# Designing an antibody against a Schleiferilactobacillus bacteriocin immunity protein

Target sequence: MSKPSITEQTQALFSDMYTILGPEFPKIRGFLLQAYKDLDRNAPQVIIARLTNTIYQESLGKRPAYPQQFEDDLAALGRLMTSNGYGYVLGYDWRNRYY

Starting antibody Fv, numbered sequentially along each chain: VH: EVQLVESGGGLIQPGGSLRLSCAASGLTISKSGMSWVRQAPGKGLEWVSVINSDGGTYYADSVKGRFTISRDNSKNTLYLQMNSLRAEDTAVYYCARVRSSGQSWGQGTLVTVSS VL: DIQMTQSPSSLSASVGDRVTITCQASQDIVKFLNWYQQKPGKAPKLLIYDASKLKTGVPSRFSGSGSGTDFTFTISSLQPEDIATYYCQQLLIYPLTFGQGTRLEIK

All structures and effects on binding described here are computed, not measured.

## Design 1

What does heavy-chain N52L/R99Y/S100Y do to the starting baseline?

Result: It is predicted to be severely damaging. No reliable complex emerges. In CDR-H3, R99 had formed salt bridges with target D16 and D73, and S100 hydrogen bonds with S15 and D16. Bulky, uncharged tyrosines may suit this acidic patch poorly.

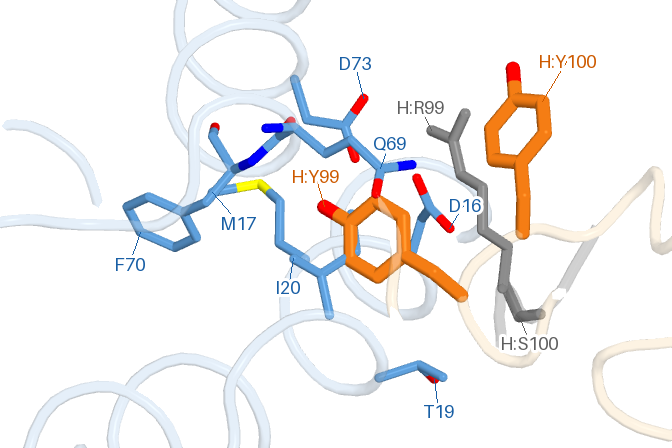
Heavy-chain R99Y/S100Y overlaid on the earlier pose near target D16 and D73, with old side chains gray, new ones orange and target residues blue. Each close-up shows one of several predicted models, with close polar atoms joined by dashes; the text counts only contacts that most of the models share.

## Design 2

How does heavy-chain S32K with light-chain D50Q/L92V fare?

Result: This is a far poorer predicted binder. Its placement is uncertain. The original residues all made hydrogen bonds: S32 to target Q69, D50 to S15, and the L92 backbone to Y18 and R29. Any replacement could be responsible.

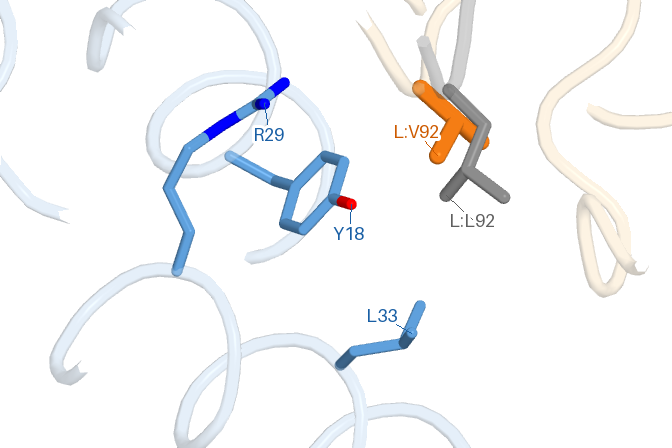
Light-chain L92V beside target Y18, R29 and L33.

## Design 3

What follows from heavy-chain R99I with light-chain L91D?

Result: The design falls far behind in the prediction. No dependable binding mode appears. Isoleucine cannot reproduce arginine's salt bridges, while aspartate puts a charge where L91 grazed target Y18 and T19.

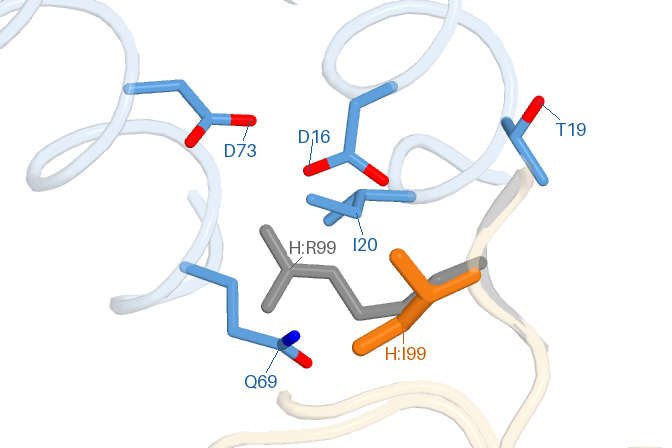
Heavy-chain R99I overlaid on the earlier pose near target D16 and D73.

## Design 4

What is the effect of heavy-chain D54E/G56S in CDR-H2?

Result: The pair is predicted to be advantageous and becomes the baseline. E54 still lies against the similarly charged target E24, which S56 now brushes. Heavy-chain S100 loses hydrogen bonds, so the contacts do not readily explain the gain.

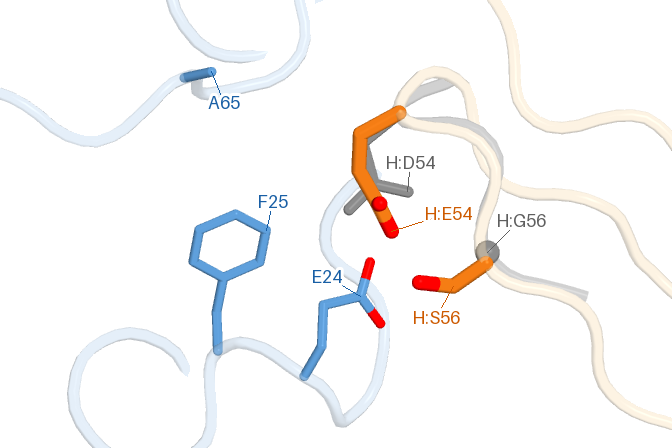
Heavy-chain D54E/G56S near target E24 and F25.

## Design 5

How does light-chain F32K/Y94V compare?

Result: It comes out far behind in the prediction. The complex cannot be modelled reliably. In CDR-L1, F32 had nestled among target S15, Y18, L33 and Y36, a largely hydrophobic surface that probably disfavors lysine. Y94's contact with P23 may also matter.

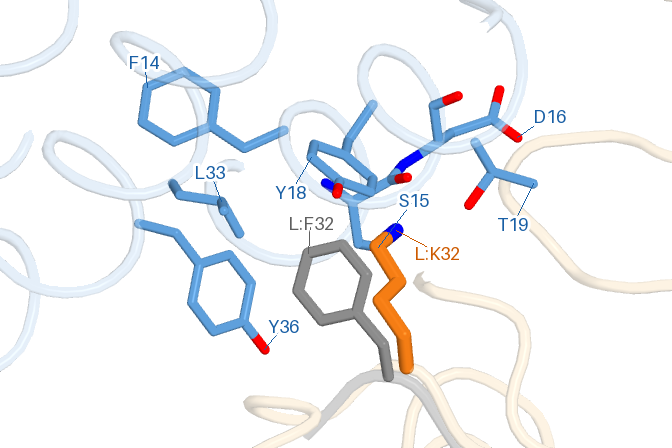
Light-chain F32K overlaid on the earlier pose near target Y18, L33 and Y36.

## Design 6

What happens with heavy-chain N52Y and light-chain L92F?

Result: The combination is predicted to be harmful. Y52 trades a hydrogen bond to target E24 for packing against I20, L21 and G22. F92 retains leucine's contacts in CDR-L3, leaving no obvious explanation.

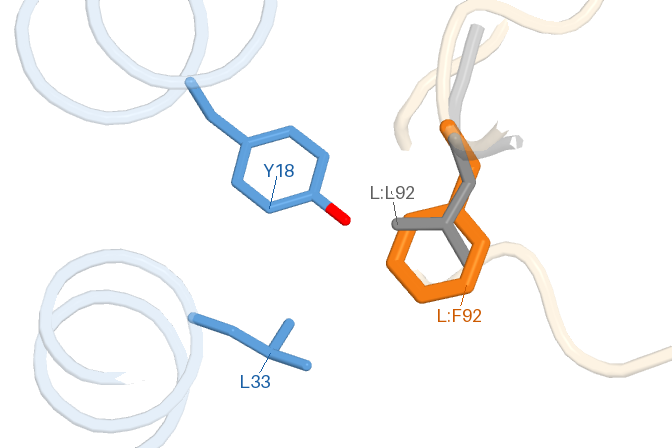
Light-chain L92F beside target Y18 and L33.

## Design 7

What about heavy-chain G33V/N52Y with light-chain L91T?

Result: This is a better predicted binder and the new baseline. V33 in CDR-H1 meets target I20, Y52 covers I20 through P23, and T91 only skims Y18. Added hydrophobic packing plausibly helps, although N52Y also appeared in the poorer design 6 and cannot take sole credit.

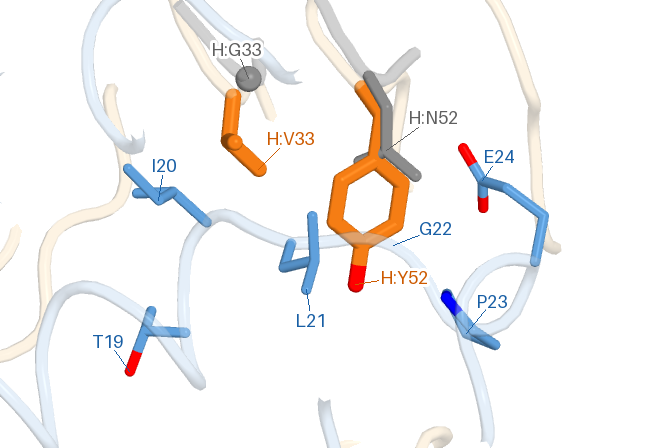
Heavy-chain G33V/N52Y along target I20 through P23.

## Design 8

Where does heavy-chain Y52T/S56G with light-chain F32W stand?

Result: It is predicted to be tolerated, and the baseline stays. T52 gives up tyrosine's packing but hydrogen-bonds to target E24, as does the G56 backbone. W32 keeps phenylalanine's contacts and adds a bond to S15. Gains and losses may cancel.

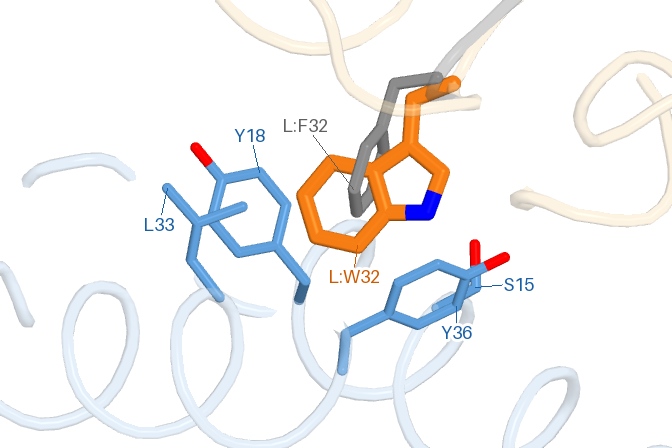
Light-chain F32W among target S15, Y18, L33 and Y36.

## Design 9

How does heavy-chain V33L with light-chain F32W perform?

Result: It comes out behind in the prediction. The heavy-chain leucine contacts target T19 instead of I20, and W32 packs without its S15 hydrogen bond. Since design 8 accommodated tryptophan, V33L is the likelier cause.

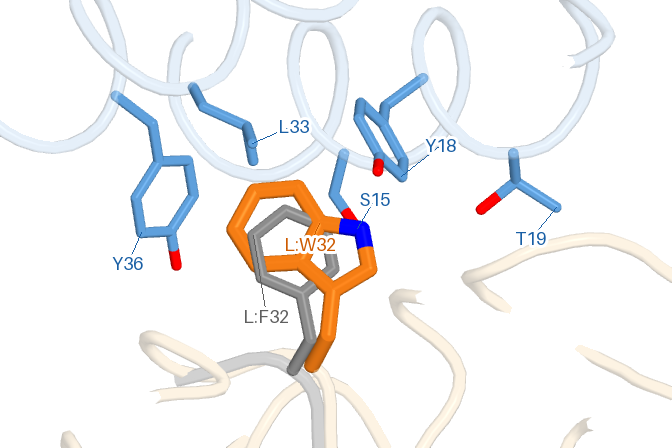
Light-chain F32W near target S15, Y18 and Y36.

## Design 10

What comes of heavy-chain V98T with light-chain V30Y/L92M?

Result: This is a poorer predicted binder. Y30 gains contact with target L33 and a hydrogen bond to D40, while T98 remains peripheral. M92 loses leucine's packing against Y18 and L33, and its backbone bonds to R29 instead of Y18. Those losses may outweigh the gains.

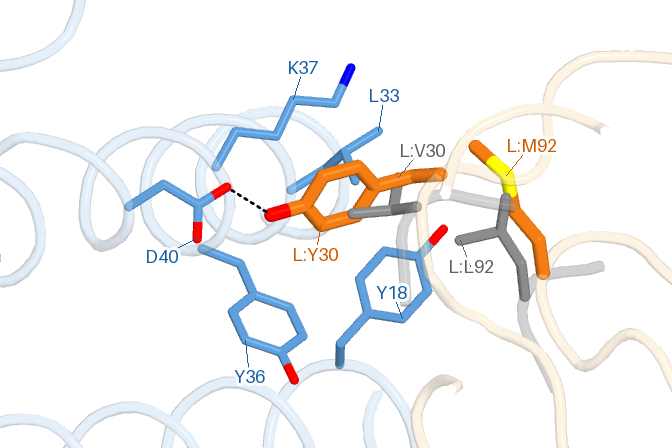
Light-chain V30Y/L92M near target Y18, L33 and D40.

## Design 11

What does heavy-chain R99W/S100I do?

Result: The prediction puts it far behind. No trustworthy complex forms in the model. In the baseline, target D16 has a salt bridge from R99 and hydrogen bonds from S100. Hydrophobic replacements probably leave that carboxylate poorly partnered.

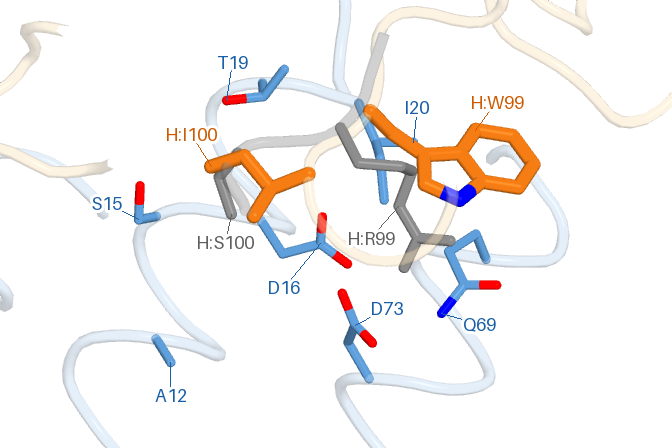
Heavy-chain R99W/S100I near target S15, D16 and D73.

## Design 12

How does heavy-chain Y58I/S100G fare?

Result: It comes out ahead in the prediction and becomes the baseline. I58 loses tyrosine's contact with target P23, which heavy-chain S56 takes up. G100 keeps a backbone hydrogen bond to D16, suggesting that serine's side chain is dispensable. Neither replacement's contribution is isolated.

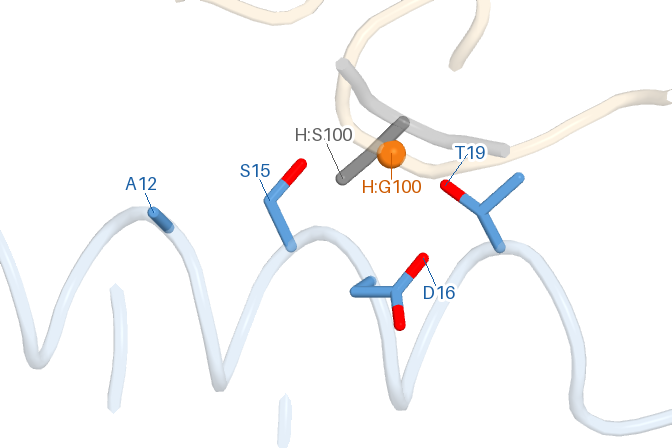
Heavy-chain S100G beside target S15 and D16.

## Design 13

What follows from heavy-chain I29V with light-chain L92F?

Result: The pair is predicted to be damaging. Heavy-chain position 29 has no lasting target contact either way. F92 still rests against target Y18 and L33 but loses the backbone bond to Y18. Together with design 6, this suggests leucine fits better.

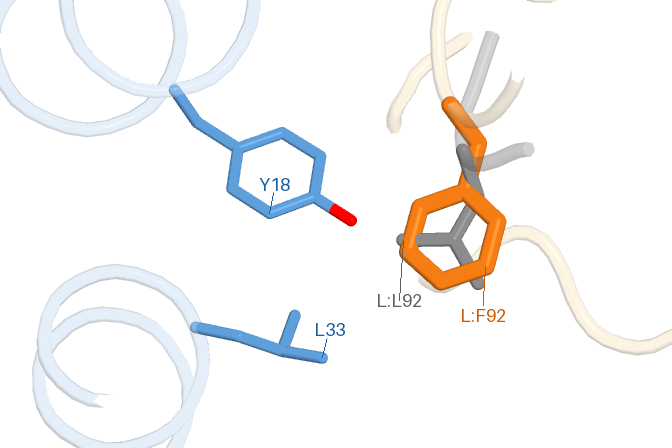
Light-chain L92F against target Y18 and L33.

## Design 14

How does heavy-chain V98D with light-chain V30M/D50S compare?

Result: It is a much poorer predicted binder. M30 adds contact with target L33, and S50 preserves the S15 hydrogen bond. However, D98 shifts from T19 and I20 toward Q69, and heavy-chain R99 loses its D16 salt bridge. The added negative charge may disturb CDR-H3.

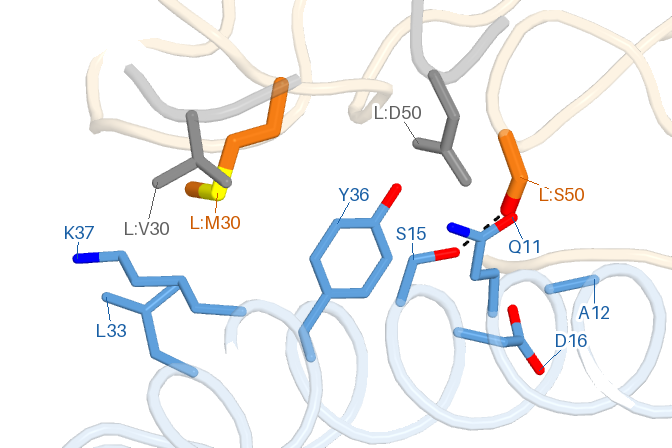
Light-chain V30M/D50S near target S15, L33 and Y36.

## Design 15

What happens with heavy-chain Y52I and light-chain K53R?

Result: Together they are predicted to be very harmful. I52 abandons target I20 through P23 for P67, and R53 exchanges the Q11 hydrogen bond for contact with E8. Unlike threonine in design 8, isoleucine cannot offset lost packing with a side-chain hydrogen bond, which may explain the drop.

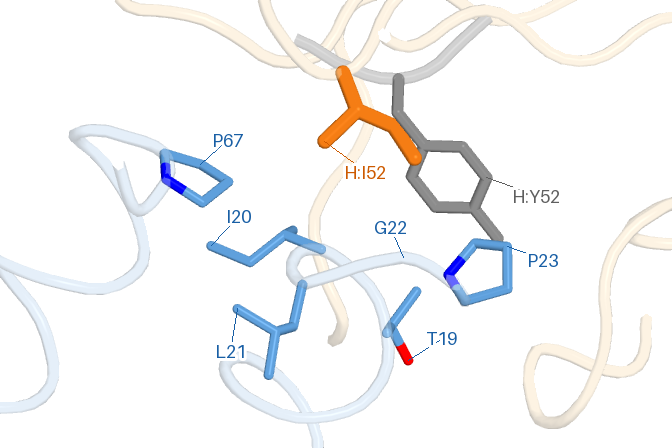
Heavy-chain Y52I near target I20 through P23 and P67.

## Design 16

What is the effect of light-chain K53R/K55H in CDR-L2?

Result: It is predicted to be harmless, leaving the baseline unchanged. R53 keeps the bond to target Q11 and adds one to the E8 backbone, while H55 makes no sustained contact. This points toward Y52I as the main liability in design 15.

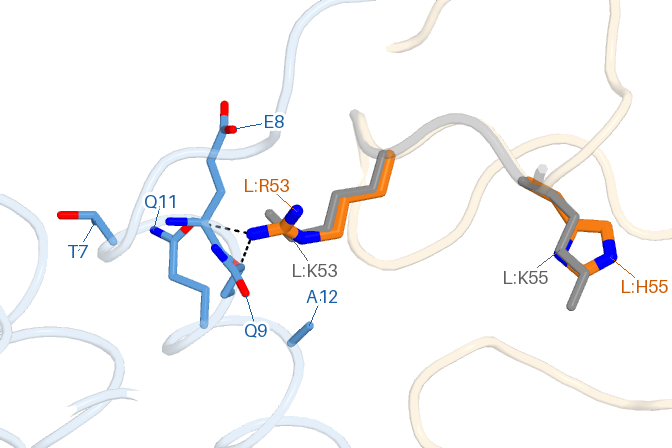
Light-chain K53R/K55H near target E8 and Q11.

## Design 17

Where does heavy-chain S53F/R99H with light-chain D50Q stand?

Result: The prediction places it far behind. F53 leans on target P67, and Q50 swaps the S15 hydrogen bond for one to Y36. H99, shorter than arginine and mostly neutral, bonds to Q69 but loses the D16 salt bridge, a plausible cause.

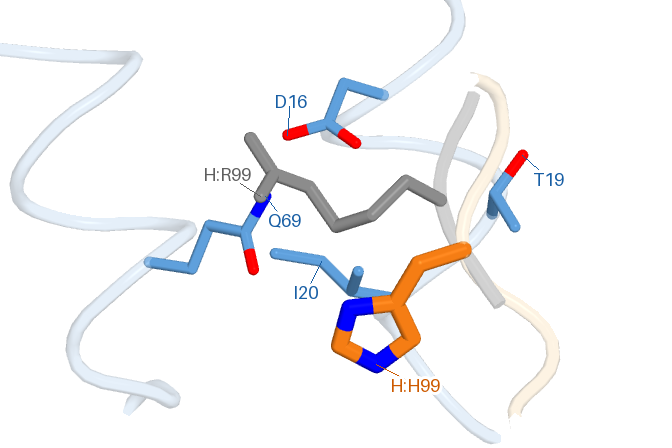
Heavy-chain R99H near target D16 and Q69.

## The resulting antibody

Design 12 is the best overall and a far better predicted binder than the start, with a confidently modelled interface. It carries heavy-chain G33V/N52Y/D54E/G56S/Y58I/S100G and light-chain L91T.

Final sequence: VH: EVQLVESGGGLIQPGGSLRLSCAASGLTISKSVMSWVRQAPGKGLEWVSVIYSEGSTIYADSVKGRFTISRDNSKNTLYLQMNSLRAEDTAVYYCARVRGSGQSWGQGTLVTVSS VL: DIQMTQSPSSLSASVGDRVTITCQASQDIVKFLNWYQQKPGKAPKLLIYDASKLKTGVPSRFSGSGSGTDFTFTISSLQPEDIATYYCQQTLIYPLTFGQGTRLEIK

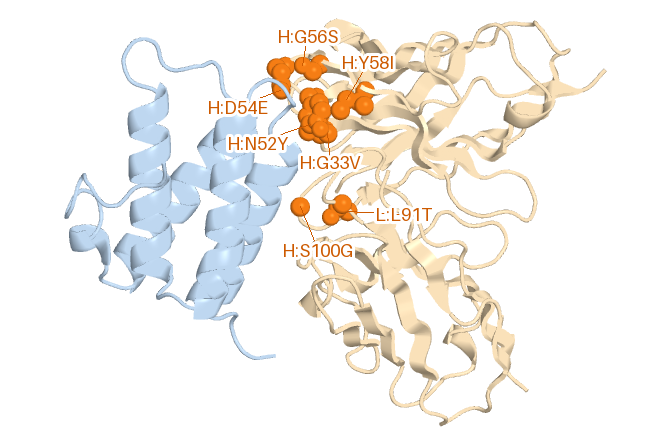
The final complex, with the target pale blue, the antibody pale orange and changed side chains as orange spheres.

## What this target wants

On the heavy chain, the predictions favor R99 paired with target D16, and a small residue beside it at position 100. They also favor V33 against target I20, Y52 across I20 through P23, and a hydrogen-bonding partner for E24, such as S56. Threonine at 52 is tolerated in one combination.

On the light chain, they favor an aromatic residue at 32 and leucine at 92 against the target's Y18/L33/Y36 surface, with V30 alongside. D50 supplies a hydrogen bond to target S15, and lysine or arginine at 53 can supply one to Q11.

Because replacements were tested in groups, individual attributions remain inferences. Still, every design replacing heavy-chain R99 or light-chain D50 or L92 is a poorer predicted binder. The predictions also argue for avoiding bulk at heavy-chain 100, leucine or isoleucine at heavy-chain 52, and new charges at heavy-chain 98 or light-chain 32.